Student: The target is the probable endolytic peptidoglycan transglycosylase RlpA.

Target sequence: MTRSAENEAELYASKKTGSKLQSGIASYYGKGLHGSRTASGERHNRHEMVAAHRSLPFGTKVKVTNLSNGKEVIVKINDRGPFTRGRVIDLSYGAFSKIENPGKGLTKVKLEVLNSLK

Starting binder: ESADERRLRRIFARYQEIHPDVAILMREAMARIRAERGPGESILDLLARLAEEYANPSIREFYRRLYRKFREEQ

Structure prediction before any mutation:
């Protein structure tokens, strides 16, 4: 066992005020990436409300708010990345489409963790 | 643990010190490499295979860099 998620011993998904917030740029997975492998081992499904994040545990639920229009979507983290400075999340096409026109490619968002997994 | 796996772990440790934002990916990648390496499969063949399987372009590039780094150190 080289590495383990420490999600079972003690859940600090606390009721503390000021839950983790992160802001930055969101983009989304291109059409040709449907069915490809994700870092969690799940296959990427462009129609599912899923996303990539650098460090949040797989299975974490995140509320993503488009800062330009206030639209929200809840996604499950099942992949890693993006690693481009300023970008904080890559959404599935379906998830991005709920908060922004895909033709814009990018949008500014805030992230709120709904179920902290450790 | 094989000598190749020790060498790969040293590469990961250096990257973690320089690029802490990929530290989680690297730890998960080492575990996956150990779990998925086939009998008799070289580390280079495994890295090349993994580099073509991932949806996220940054993860593909991560494995391609590992491939180059590992090849250069042989």
């Amino acid at each position: 066992m080289t590495r383990s998620a420490e999600n079972e011993a003690e859940l600090y998904a606390s009721k503390k005020t000021g839950s983790k917030l992160q802001s930055g740029i969101a983009s989304y997975y291109g059409k040709g990436l449907h069915g490809s492998r994700t870092a969690s081992g799940e296959r990427h499904n462009r129609h599912e409300m899923v996303a990539a994040h650098r460090s949040l545990p797989f299975g974490t639920k995140v509320k993503v708010t488009n800062l330009s229009n206030g639209k929200e979507v809840i996604v499950k983290i099942n992949d890693r990345g993006p690693f481009t400075r300023g970008r904080v999340i890559d959404l599935s096409y379906g998830a991005f489409s709920k908060i922004e026109n895909p033709g814009k490619g990018l949008t500014k968002v805030k992230l709120e963790v709904l179920n902290s997994l450790k | 643990e094989s000598a190749d796996e020790r060498r790969l772990r040293r590469i990961f440790a250096r990257y973690q010190e320089i690029h802490p934002d990929v530290a989680i990916l690297m730890r998960e990648a080492m575990a996956r490499i150990r779990a998925e390496r086939g009998p008799g499969e070289s580390i280079l063949d495994l890295l090349a295979r993994l580099a073509e399987e991932y949806a996220n372009p940054s993860i593909r590039e991560f494995y391609r860099r590992l491939y180059r780094k590992f090849r250069e150190e042989q």

All structures and binding outcomes here are predictions, with no experiments behind them.

In the first round, does D21L+R27W+A55Y give the target a stronger partner than the starting binder?

Tutor: No, a weaker one is predicted, with no reliable placement. Originally, the binder's Ala55 nestles against the target's Tyr29 and Ser36 and shares a backbone hydrogen bond with its Arg37, while binder Asp21 and Arg27 make little contact. Tyrosine may be too bulky at 55, but the swaps can't be judged separately.

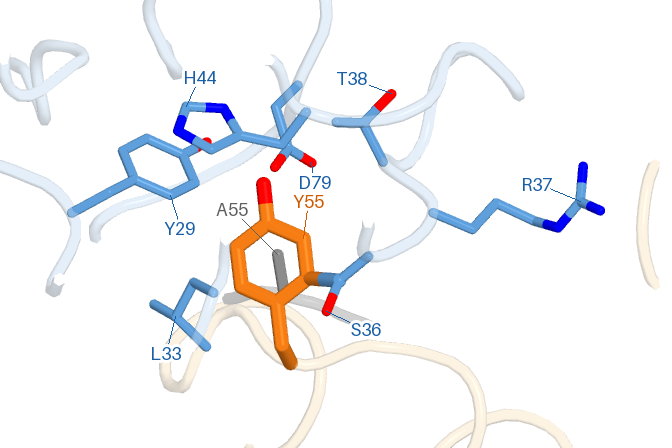
A55Y near target Tyr29, Ser36 and Arg37, with the old side chain gray, the new one orange and target residues blue. Throughout, dashed lines are the polar contacts of just the one model drawn; the text counts only contacts that most of the models share.

Student: Up, down or flat: how does E53D+N56D+I59T affect binding?

Tutor: Down, in the prediction, and the pose becomes uncertain. Beforehand, binder Glu53 pairs with target Arg37, Ile59 rests on target Arg80, and Asn56 hydrogen-bonds to the target's Asp90 and Arg80 backbone. Aspartate at 56 could repel Asp90, though the other swaps may contribute.

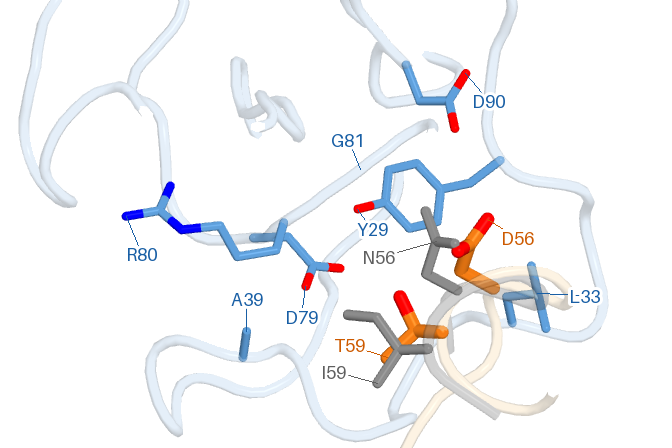
N56D and I59T, overlaid on the earlier pose, near target Arg80 and Asp90.

Student: What would you expect from R27I+E28P+E36K?

Tutor: Weaker binding, likely, with no convincing pose. The binder's Glu28 and Glu36 form salt bridges with the target's Arg80 and Arg37, respectively. This variant removes both acids and puts proline in a helix, either of which could hurt.

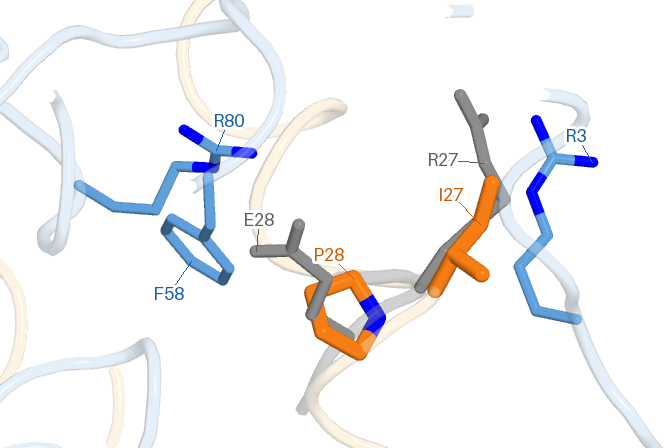
E28P and R27I, overlaid on the earlier pose, near target Phe58 and Arg80.

Student: Is binding enhanced by E36D?

Tutor: No, predicted binding is essentially unaltered. The shorter acid still reaches target Arg37, suggesting that length matters little here. Binder Arg32 loses its hydrogen bond to the backbone of target Ala39, at no evident cost.

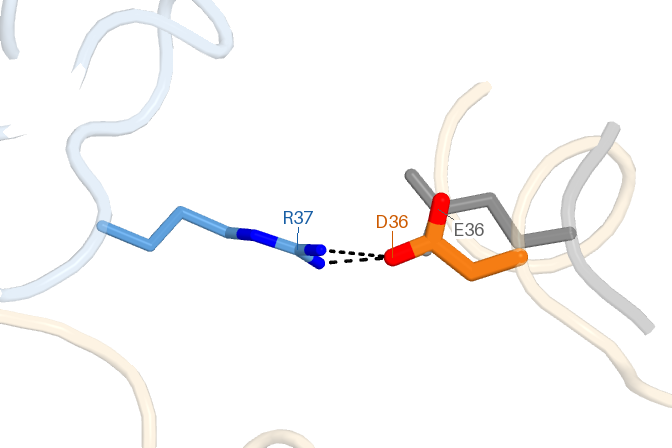
E36D beside target Arg37.

Student: Does E53D alone show enhanced affinity over the template, our best design so far?

Tutor: No, computed affinity is comparable. Aspartate keeps the salt bridge, packing and backbone hydrogen bond with target Arg37. That points toward N56D, I59T or the combination as the trouble in the second round.

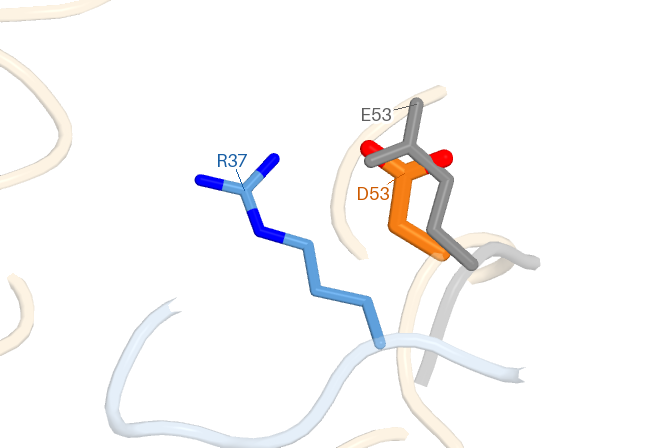
E53D beside target Arg37.

Student: Does R27Y give the target a stronger partner?

Tutor: No, an equivalent one, as modelled. Arg27, in the binder's second helix, has no lasting contact, whereas tyrosine lies against the target's Ala5, Glu6 and Ala9 and hydrogen-bonds to the Glu6 backbone. Added contacts need not help, and the starting binder remains the template.

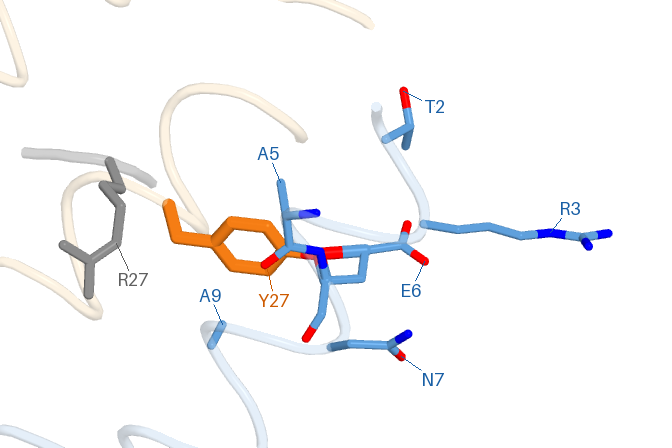
R27Y near target Ala5, Glu6 and Ala9.

Student: Up, down or flat for I24A?

Tutor: Up, by prediction, so this becomes the template. Like isoleucine, alanine sits against the target's Ser55 and Arg80. Elsewhere, binder Arg32 gains packing against target Arg37 while Glu53 loses it, and binder Ala55 loses its backbone bond and its contact with target Tyr29. A smaller side chain may let the second helix settle differently, but the contacts don't clearly explain the gain.

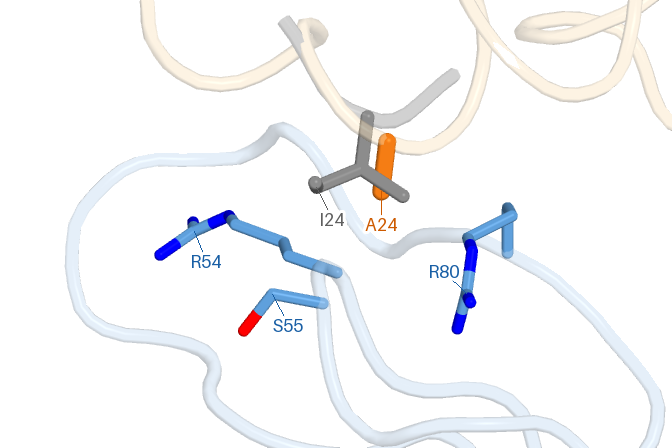
I24A near target Ser55 and Arg80.

Student: What would you expect if L25K were applied to the new template?

Tutor: Expect much weaker binding, with no dependable pose. The binder's Leu25 lies against the target's Arg80 and Phe83. Lysine probably spoils that hydrophobic fit while bringing a positive charge next to the arginine.

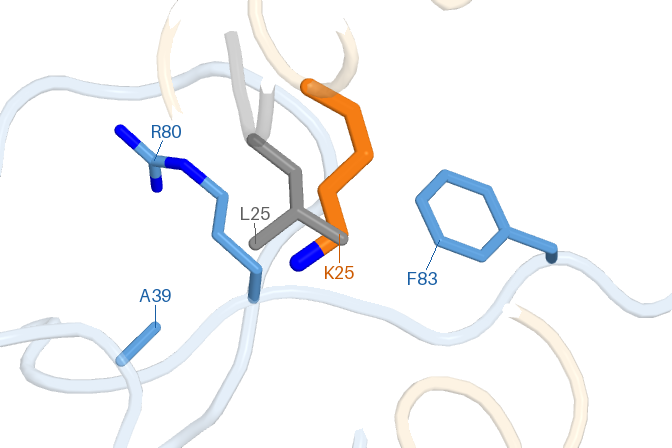
L25K near target Arg80 and Phe83.

Student: Is binding enhanced by V22W+E28L+A55K?

Tutor: No, it is predicted to be greatly diminished, and the binder finds no settled position. In the template, Val22 touches target Phe83, Glu28 meets target Phe58 and Arg80, and Ala55 grazes target Leu33 and Ser36. Losing the Arg80 salt bridge or crowding either binder loop could be responsible.

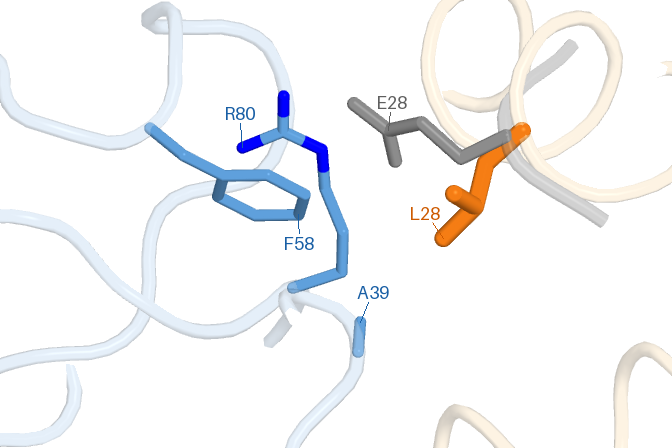
E28L near target Phe58 and Arg80.

Student: Does E28D show enhanced affinity over the template?

Tutor: No, modelled affinity is diminished. Aspartate still touches target Phe58 and pairs with target Arg80, and binder Arg32 even gains a hydrogen bond to the target's Ser40 backbone. The contacts don't account for the drop; perhaps glutamate's longer reach gives better geometry.

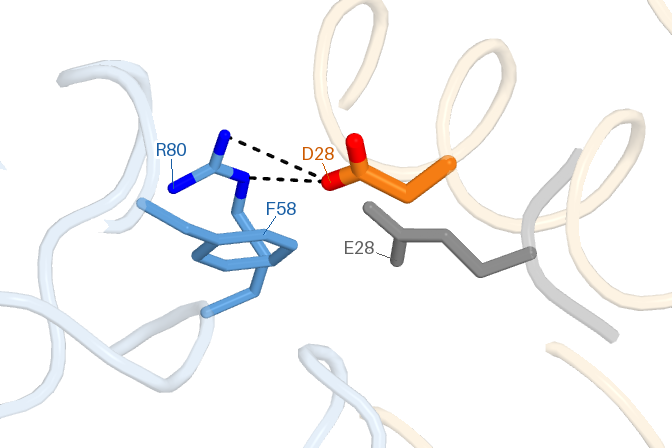
E28D near target Phe58 and Arg80.

Student: Does I59V give the target a stronger partner?

Tutor: Yes, a far stronger one is predicted. In the template, Ile59 of the fourth helix only brushes the target's Ala39, Asp79 and Arg80. Valine, one carbon smaller, settles against Arg80. Binder Ala55 again packs against target Tyr29 and Ser36, and Glu53 replaces Arg32 against target Arg37. The trim plausibly lets the neighboring loop seat better. The template now carries I24A+I59V.

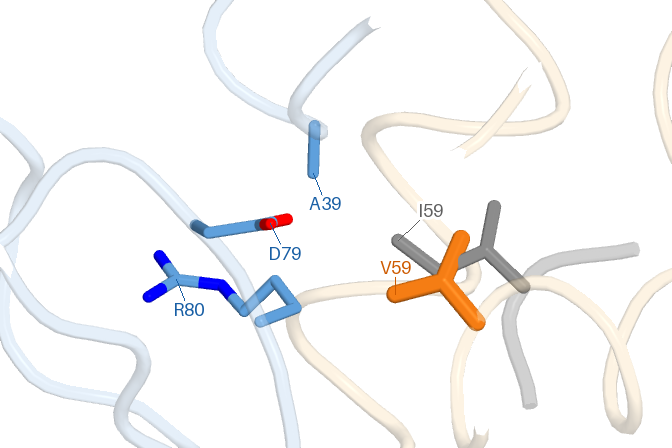
I59V near target Ala39, Asp79 and Arg80.

Student: Up, down or flat with V22L?

Tutor: Flat, as computed. Valine and leucine in this binder loop both lean on target Phe83, which seems to accept either hydrophobic partner. Val22 stays.

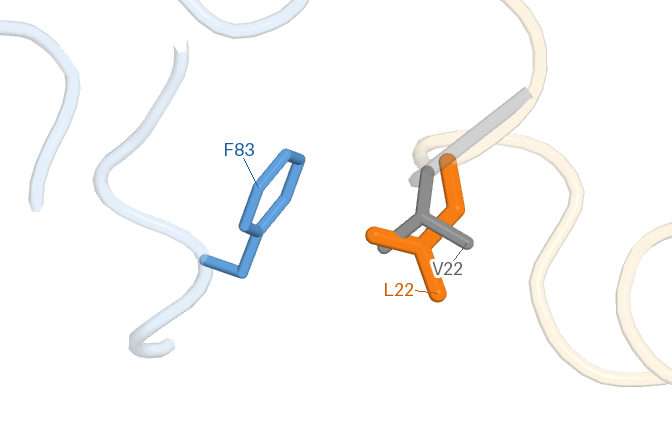
V22L beside target Phe83.

Student: What would you expect from D21E+V22L+K69A?

Tutor: Expect roughly unchanged binding. Binder position 21 trades a salt bridge with target Arg54 for contact with target Phe83, which Leu22 also touches. Position 69 makes no lasting contact either way. None of these swaps is kept.

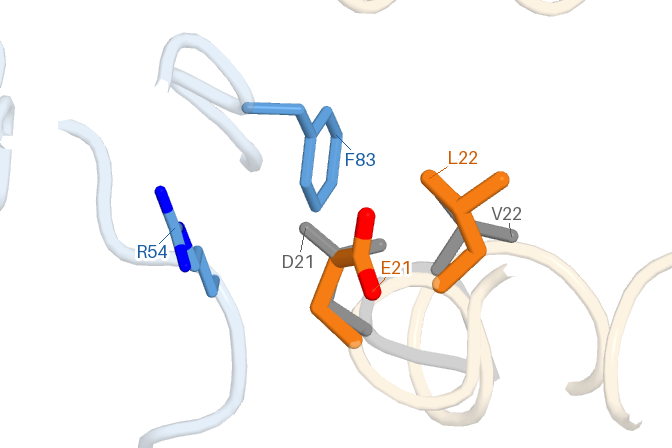
D21E and V22L near target Arg54 and Phe83.

Student: Is binding enhanced by I18E+D21E+E53S?

Tutor: Yes, predicted binding is enhanced, and all three join the template. Binder Glu21 lies against the target's Arg54 and Phe83 in place of the old salt bridge. Ser53 gives up packing and charge pairing with target Arg37 but retains the backbone hydrogen bond. Position 18, in the binder's first helix, has no steady contact before or after. No single swap can take the credit, and the contacts leave the gain unexplained.

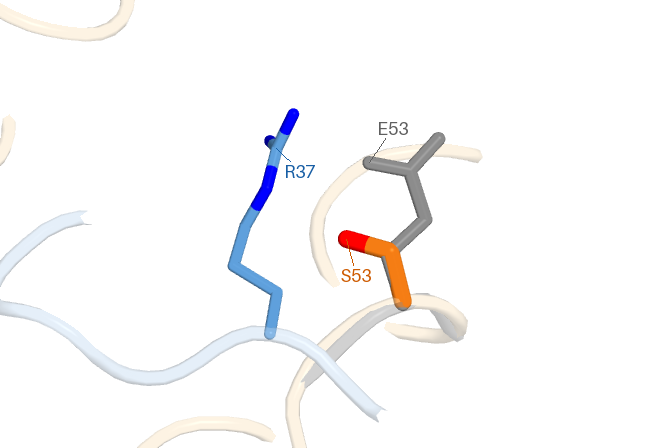
E53S beside target Arg37.

Student: Does R32E show enhanced affinity over that template?

Tutor: No, computed affinity is diminished. Glutamate gains a salt bridge with target Arg37 but loses arginine's hydrogen bond to the target's Ala39 backbone. That bond also disappears harmlessly with E36D, so its loss is an incomplete explanation. Binder Glu36 already pairs with Arg37, and another acid nearby may compete with it.

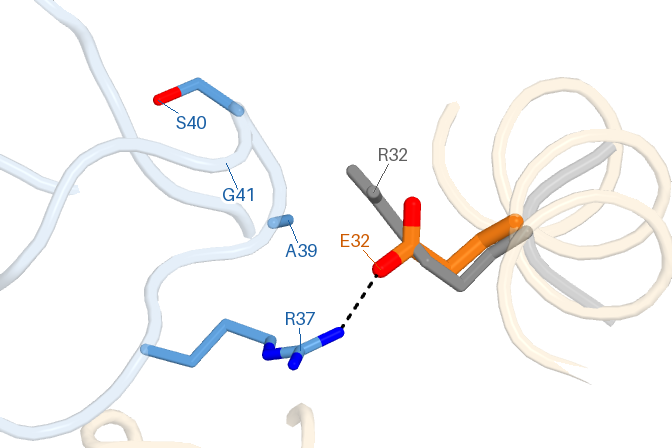
R32E near target Arg37 and Ala39.

Student: Does E36K+Y54Q+N56F give the target a stronger partner?

Tutor: No, a far weaker one is predicted, without a trustworthy pose. In the template, Glu36 pairs with target Arg37, Tyr54 covers the target's Arg37, Thr38 and Ala39, and Asn56 hydrogen-bonds to its Tyr29 and Asp90. Reversing the charge, removing the ring and replacing the amide could each do harm.

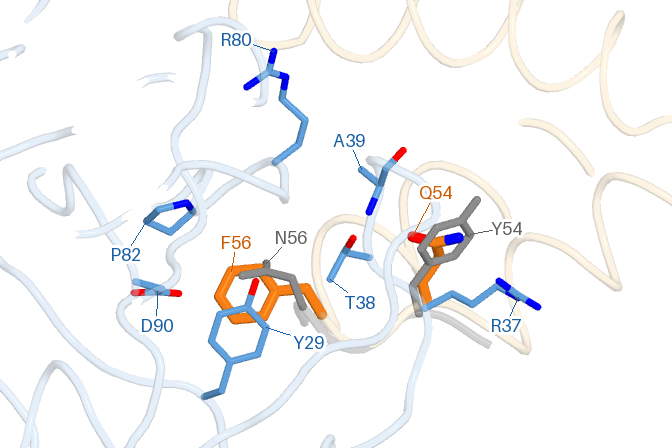
N56F and Y54Q near target Tyr29, Arg37, Thr38 and Asp90.

Student: Which design is best overall?

Tutor: The one carrying I18E+D21E+I24A+E53S+I59V, which has a confidently modelled interface and is predicted to bind far better than the start.

Final sequence: ESADERRLRRIFARYQEEHPEVAALMREAMARIRAERGPGESILDLLARLAESYANPSVREFYRRLYRKFREEQ

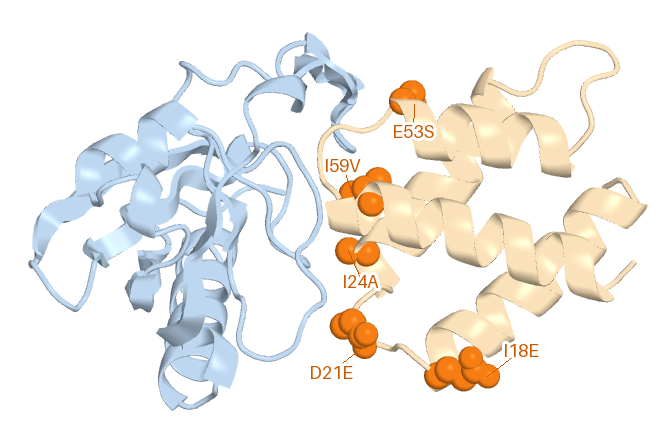
The final complex, with the target pale blue, the binder pale orange and side chains that differ from the start as orange spheres.

Student: What does this target want from a binder?

Tutor: Around the target's Arg80 and Phe83, the predictions favor modest hydrophobic side chains: valine or leucine at binder position 22, leucine at 25, and alanine at 24 and valine at 59 in preference to isoleucine. They favor acids facing the target's arginines, with glutamate over aspartate at 28 for Arg80, and either at 36 for Arg37.

Along the target's Arg37 strand, the favored binder makes backbone hydrogen bonds from positions 53 and 55, and 53 needs no charge. It keeps aromatic Tyr54, small Ala55 and hydrogen-bonding Asn56, although these three are only changed alongside other swaps.

The predictions disfavor lysine at 25 and glutamate in place of Arg32. Less certainly, they argue against proline at 28, a positive charge at 36, and bulk at 55 or 56. Overall, they seem to reward a close fit more than extra contacts or salt bridges.